Engineer: The target is putative major epididymal secretory protein he1, from Phlebotominae: MLRYLILAAFIPAILATEGVTTCAAGHDSPIQVTVEGCPVAPCDITLGGEAIMRVVFQAYQDIPSFSPRTIAFLLGIPVPYTLPPEIVNHACDHLEDGECPIPYGTVVTYVFRLPVGPNYPPTNNLQIELSLMDPSNNVINCVRVPINAVP

The starting binder is: DEEPEKRKQKTLSEFDDEEDKEKYKFYYQLYKEYKALTSEEEKEAFKERSTEKVQELAPKISPEFIFKHILFILQ

Predicted starting complex, target first:
Amino acid sequence: MLRYLILAAFIPAILATEGVTTCAAGHDSPIQVTVEGCPVAPCDITLGGEAIMRVVFQAYQDIPSFSPRTIAFLLGIPVPYTLPPEIVNHACDHLEDGECPIPYGTVVTYVFRLPVGPNYPPTNNLQIELSLMDPSNNVINCVRVPINAVP
Amino acid sequence: DEEPEKRKQKTLSEFDDEEDKEKYKFYYQLYKEYKALTSEEEKEAFKERSTEKVQELAPKISPEFIFKHILFILQ
Repeated sequence: MLRYLILAAFIPAILATEGVTTCAAGHDSPIQVTVEGCPVAPCDITLGGEAIMRVVFQAYQDIPSFSPRTIAFLLGIPVPYTLPPEIVNHACDHLEDGECPIPYGTVVTYVFRLPVGPNYPPTNNLQIELSLMDPSNNVINCVRVPINAVP
Repeated sequence: DEEPEKRKQKTLSEFDDEEDKEKYKFYYQLYKEYKALTSEEEKEAFKERSTEKVQELAPKISPEFIFKHILFILQ
């Protein structure tokens, strides 16, 4: 078989995860979301581990800082998914190719790490909604990722 | 149908905390509202309005509570 890895160097190094969806509120979507190890949703995430998401987005206004906000939908019912304060308070430190303040028009990649507690039960049909929030609590962008929490 | 309070009381007797009982009752009502919806448009609107209320409760809802009680309702 010919080296298909050569085609990977010919194609952008990271492909977007297929099957991520928009948020229903009409909020802006990121340009691209890639979940590591998950080419196609639903993404299997091991309990006690973490999901790593690369969120590429454009600033449609100056963004002095931002924070992630998560909620899970478990069979359609919203369930809070509280993030550790160090993730919430330090999102700007996790821009792969930029820094805060993010000027209008700038495209950045945010590397979001979603911890998945070992105490959660295994379940299918979970959606994680990730919103990036500005300091005034406005939604910069929002995406939903179907996941399965697996043992 | 069996009295919903009897089912809640079996689960509620597992709670040591009145606040946890109120959180369970809240989610049981959300479940009942959601199950009554028939269109995807209604379900999406429900997700938006219920998310706001759940976010206000978020500091009070632990992973243990989710595992033990909320999943019980949904399964």

Analyst: Every structure and binding change here is computed, not measured.

Engineer: True or false: with phenylalanine in place of Gln55, glutamate in place of Pro63, leucine in place of Ile66 and isoleucine in place of Phe67, the binder binds less well.

Analyst: False; predicted binding improves, making this the baseline. Phe55 keeps target Ile71 and adds Arg69, while Leu66 and Ile67 both reach target Tyr120. Broader packing may help, though no substitution is isolated.

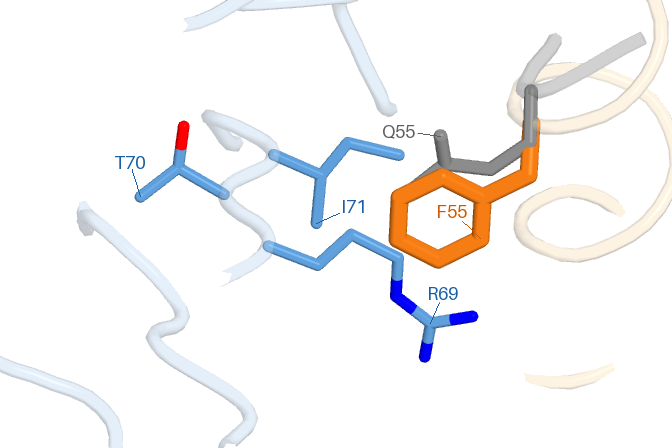
Phenylalanine in place of Gln55 near target Arg69 and Ile71, with the old side chain gray, the new orange and target residues blue. Each close-up shows one of several predicted models, with close polar atoms joined by dashes; the text follows the consensus of the predictions, so the two can differ.

Engineer: Would glutamine in place of Lys47, with alanine in place of Ile61, outcompete the baseline?

Analyst: No, it is predicted to lose. Gln47 trades a hydrogen bond to target Gln127 for bonds to Gly76 and Arg144. But little Ala61 no longer reaches target Pro80, and binder Glu44 loses its salt bridge to target Arg144.

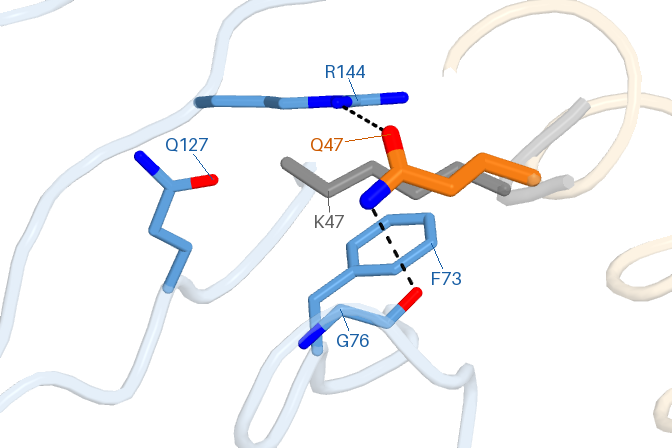
Glutamine in place of Lys47, near target Gln127 and Arg144.

Engineer: Keep, cut or indifferent: aspartate in place of Tyr34, leucine in place of Val54, lysine in place of Gln75?

Analyst: Cut; predicted binding is far worse, with no reliable pose. Tyr34 lies against target Leu75, Gly76 and Ile77, a greasy spot that may reject a charge.

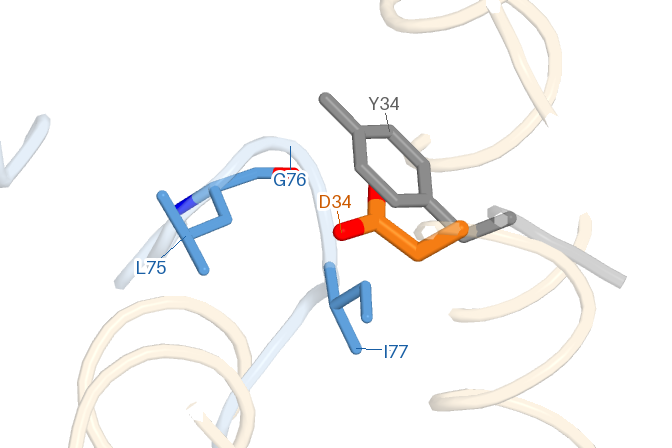
Aspartate in place of Tyr34, overlaid on the earlier pose by target Leu75 and Ile77.

Engineer: Say what these do: methionine in place of Glu48, valine in place of Thr51, aspartate in place of Glu63, phenylalanine in place of Leu74.

Analyst: They greatly loosen the modelled interaction, leaving placement uncertain. The original residues touch target Ala24, Ile71, Tyr120 and the Leu74/Ile77 pair, respectively; those contacts don't reveal a culprit.

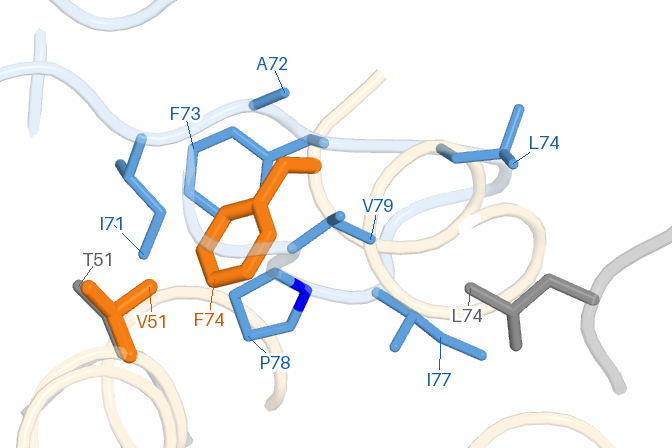
Phenylalanine in place of Leu74 and valine in place of Thr51, overlaid on the earlier pose by target Ile71, Leu74 and Ile77.

Engineer: Does a mutant with arginine in place of Glu48, isoleucine in place of Thr51, lysine in place of Ala58 and glutamine in place of Leu71 outperform the baseline?

Analyst: No, it underperforms badly in the prediction, without a trustworthy pose. Polar glutamine may poorly replace Leu71's packing against target Pro121, and the added positive charges could also hurt.

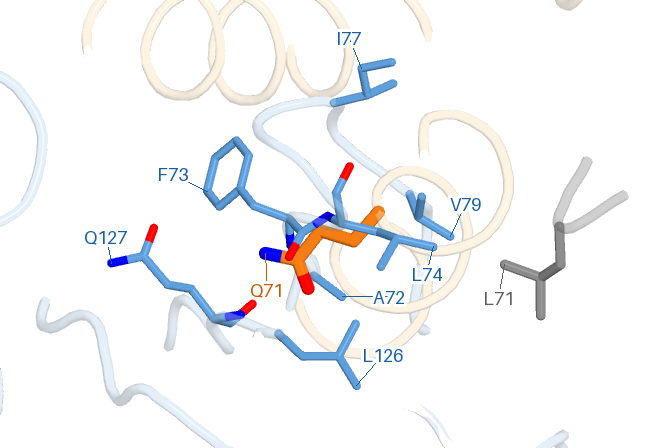
Glutamine in place of Leu71, overlaid on the earlier pose near target Leu74 and Val79.

Engineer: Is the hold reduced by arginine in place of Glu44, Ile61 and Glu63, plus valine in place of Leu74?

Analyst: Yes, the predicted hold drops sharply, and no dependable pose emerges. Glu44 pairs with target Arg144, which arginine would probably repel, and Ile61 supplies nonpolar contact with target Pro80.

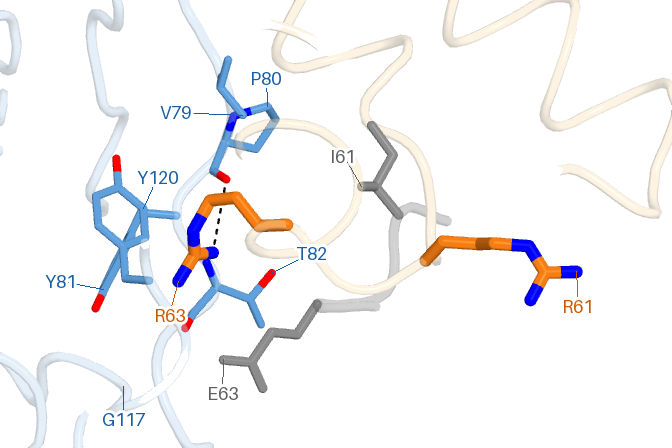
Arginine in place of Glu63 and Ile61, near target Pro80 and Tyr120.

Engineer: True or false: alanine in place of Tyr34, with threonine in place of Ser50, weakens binding.

Analyst: False; it is predicted to bind better and becomes the baseline. Ala34 keeps only target Ile77, so the tyrosine's ring and backbone hydrogen bond seem dispensable. Thr50 still meets target Pro78, and binder Leu71 gains target Tyr120.

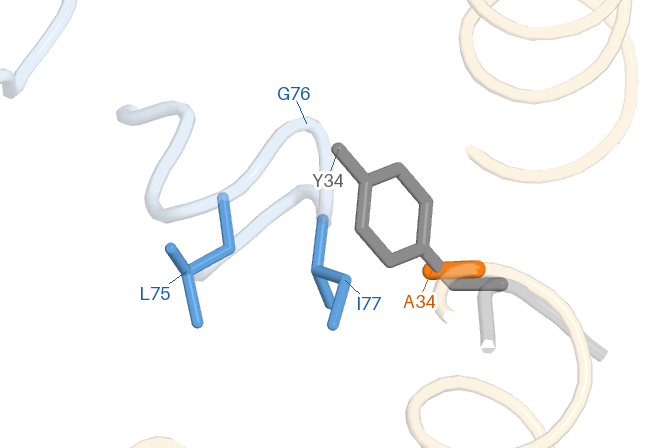
Alanine in place of Tyr34, beside target Leu75, Gly76 and Ile77.

Engineer: Would phenylalanine in place of Glu44, with tryptophan in place of Lys47, beat the baseline?

Analyst: No, it is expected to lose heavily, and its pose is unresolved. These aromatics remove the charged groups bonding to target Arg144 and Gln127, and may be too bulky.

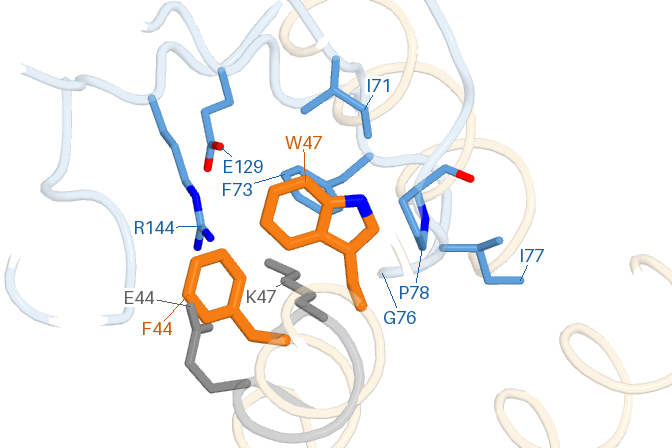
Tryptophan in place of Lys47 and phenylalanine in place of Glu44, overlaid on the earlier pose by target Phe73 and Arg144.

Engineer: Your call on glutamine in place of Phe55, glutamate in place of Leu66 and phenylalanine in place of Ile67?

Analyst: Cut; computed binding worsens greatly and the binder shifts. Phe67 finds new contacts, but Gln55 and Glu66 make no steady ones. Charge probably suits Leu66's spot against target Val79 and Tyr120 poorly.

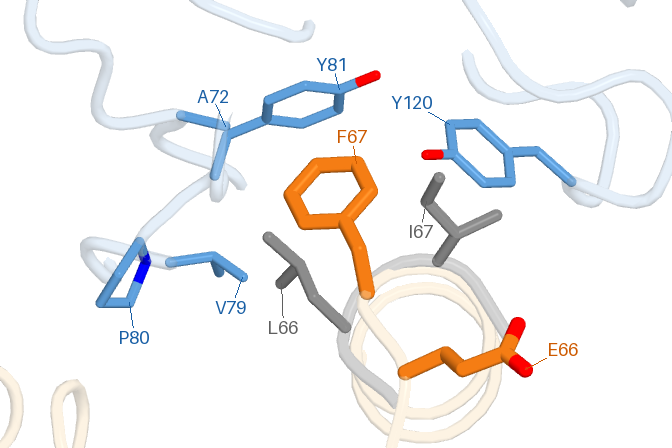
Phenylalanine in place of Ile67 and glutamate in place of Leu66 near target Val79 and Tyr120, with the old binder overlaid on the new pose.

Engineer: What happens with alanine in place of Leu30 and lysine in place of both Glu44 and Glu48?

Analyst: The predicted interaction loosens severely, with no credible docking. Alanine shortens a side chain resting on target Ile77, and Lys44 would face target Arg144 with a like charge.

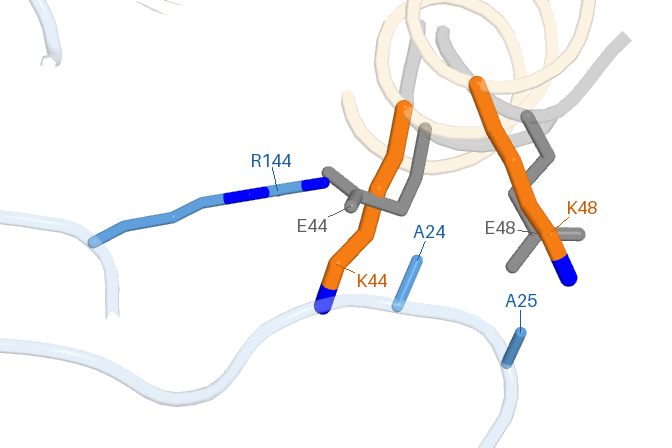
Lysine in place of Glu48 and Glu44, overlaid on the earlier pose by target Ala24 and Arg144.

Engineer: Does glutamate in place of Gln9, with phenylalanine in place of Tyr31, outperform the baseline?

Analyst: No, it falls far short in the model, lacking a convincing pose. Gln9 has no steady target contact and Tyr31 only grazes target Ile77, so the contacts don't explain this.

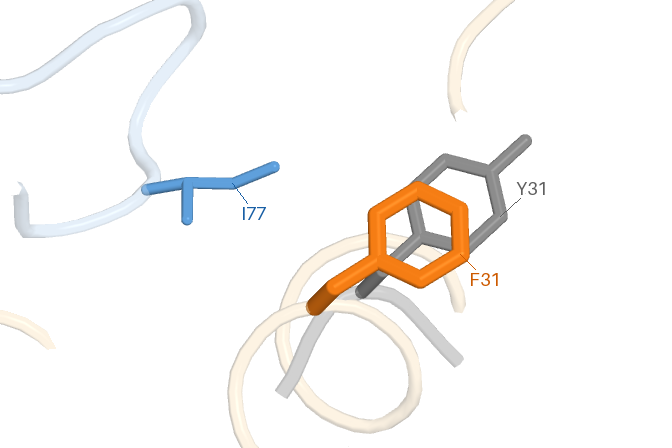
Phenylalanine in place of Tyr31, near target Ile77.

Engineer: Does the hold suffer with phenylalanine in place of both Tyr27 and Ala34, and tyrosine in place of Thr51?

Analyst: Yes, the predicted hold is reduced. Phe34 and Tyr51 add packing, but Phe27 lacks the hydroxyl that bonds to target Pro78's backbone and touches Pro80 instead. That lost bond may outweigh the gains.

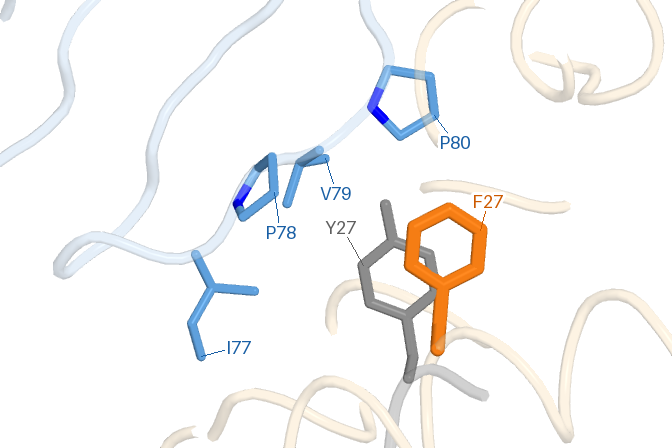
Phenylalanine in place of Tyr27, near target Pro78 and Pro80.

Engineer: True or false: binding weakens with leucine in place of Phe46 and Glu63, valine in place of Phe55 and tyrosine in place of Ala58.

Analyst: True; predicted binding is far weaker and the pose doubtful. Rings covering target Ile77, Arg69 and Ile71 give way to smaller side chains, while Tyr58 might crowd target Pro80.

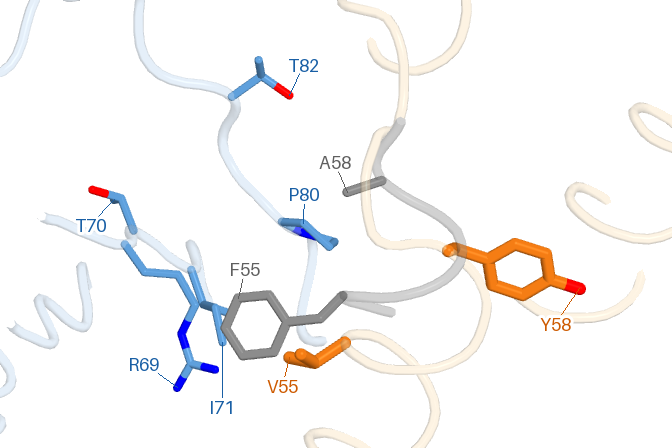
Valine in place of Phe55 and tyrosine in place of Ala58, near target Arg69, Ile71 and Pro80.

Engineer: Would valine in place of Leu30, with leucine in place of Lys47, outcompete the baseline?

Analyst: No, it is predicted to lose badly, with no settled pose. Leucine cannot reproduce Lys47's hydrogen bond to target Gln127, and valine may fall short of target Ile77.

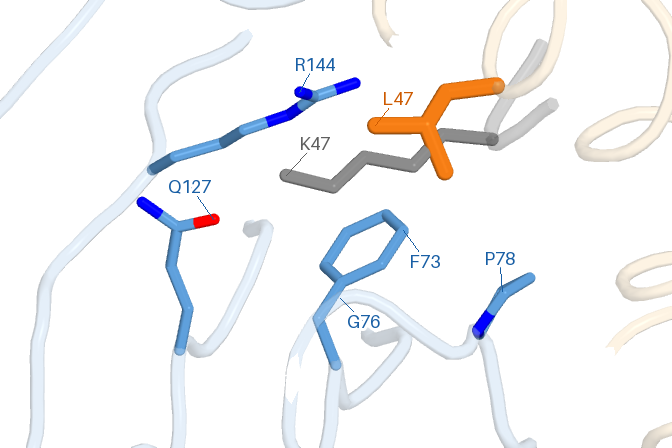
Leucine in place of Lys47, near target Phe73 and Gln127.

Engineer: Keep or cut tryptophan in place of Tyr27, valine in place of Thr51 and phenylalanine in place of Leu74?

Analyst: Keep; predicted binding improves, giving a new baseline. Trp27 preserves the bond to target Pro78's backbone and rests on Pro80. Val51 packs against target Ile71 and Phe73, which threonine only brushes, and Phe74 adds target Val79. The last two substitutions appear in an earlier losing mutant, so context evidently matters.

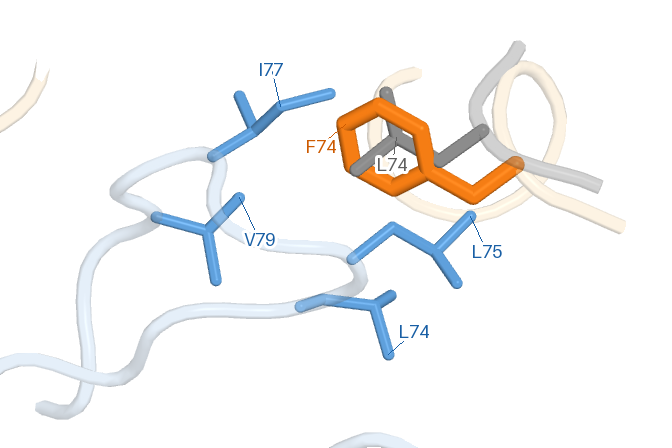
Phenylalanine in place of Leu74, beside target Leu74, Ile77 and Val79.

Engineer: Say what phenylalanine in place of Tyr31, threonine in place of Val51 and tyrosine in place of His69 do.

Analyst: They loosen the modelled interaction greatly. The binder shifts, and although Tyr69 finds target Leu75, positions 31 and 51 lose steady contact. Binder Leu30, Ala34 and Phe46 all leave target Ile77, apparently an important anchor.

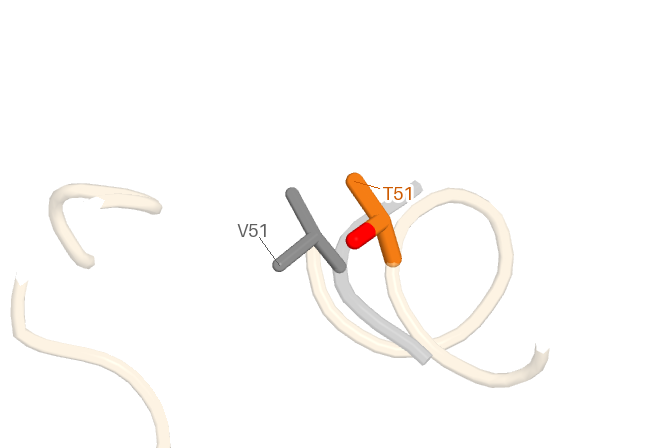
Threonine in place of Val51, with the old binder overlaid on the new pose and no target residue close enough to draw.

Engineer: Does leucine in place of Val54, with valine in place of Ala58, outperform the baseline?

Analyst: No, it is computed to be far worse, without a reliable placement. Val54 nestles among target Ile71, Pro78, Val79 and Pro80, and Ala58 meets Pro80, so extra bulk probably doesn't fit.

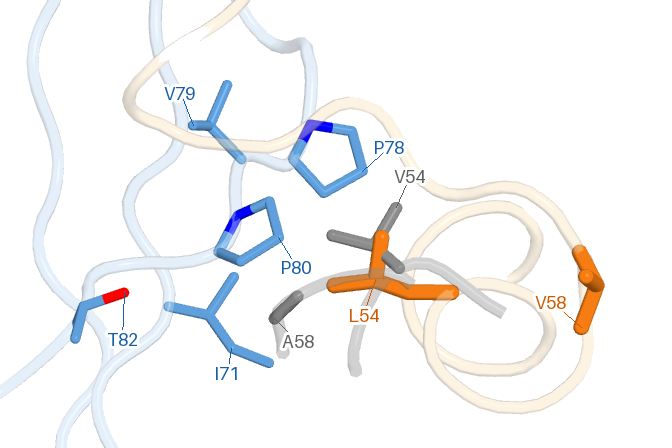
Leucine in place of Val54 and valine in place of Ala58, near target Ile71 and Pro80.

Engineer: Do arginine in place of Lys47 and phenylalanine in place of Leu71 reduce the hold?

Analyst: Yes, the expected hold weakens. Phe71 gains target Leu74, but Arg47 loses target Gly76 and the Gln127 bond while staying near positive Arg144, perhaps keeping lysine's drawback without its benefit.

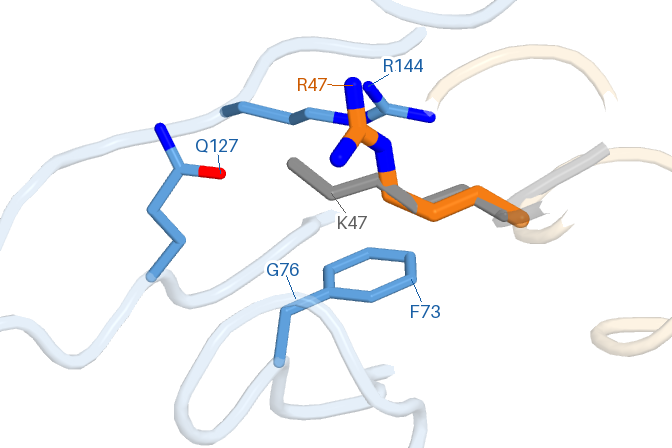
Arginine in place of Lys47, near target Gln127 and Arg144.

Engineer: True or false: tyrosine in place of Trp27, with threonine in place of Val51, weakens binding.

Analyst: True; predicted binding is far weaker. Tyr27 touches target Val79 without bonding to Pro78, and Thr51 only skims target Ile71 and Phe73. Phe74 remains, so it seems to need one or both of its partner substitutions.

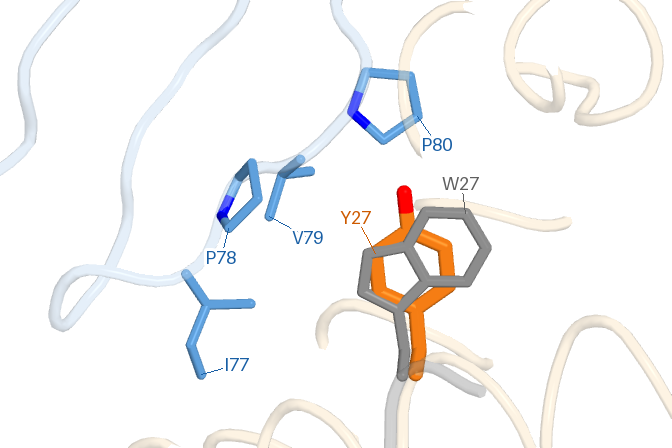
Tyrosine in place of Trp27, near target Pro78 and Val79.

Engineer: Which design is best overall?

Analyst: The baseline carrying Trp27, Val51 and Phe74, predicted to bind far better than the start: DEEPEKRKQKTLSEFDDEEDKEKYKFWYQLYKEAKALTSEEEKEAFKERTVEKVFELAPKISEEFLIKHILFIFQ

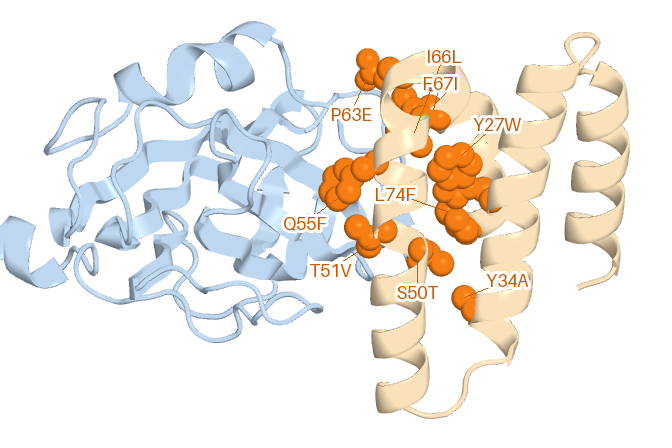
The final complex, target pale blue and binder pale orange, with side chains that differ from the start as orange spheres.

Engineer: What does this target want from a binder?

Analyst: The predictions favor close nonpolar packing along target Ile71 to Pro80. Binder Leu30, Tyr31, Ala34, Phe46 and Phe74 surround target Ile77; Val51, Val54 and Phe55 cover target Ile71; Ala58 and Ile61 meet target Pro80. Binder Glu63, Leu66, Ile67 and Leu71 gather around target Tyr120.

They also favor a few polar links: a hydrogen-bonding aromatic at binder position 27 for target Pro78's backbone, glutamate at 44 for target Arg144, and lysine at 47 for target Gln127.

They disfavor positive charge at binder positions 44 and 48, charge on the nonpolar patches, extra bulk at 54 and 58, and shrinking Leu30 or Ile61. Every mutant combines substitutions, so these preferences remain inferences.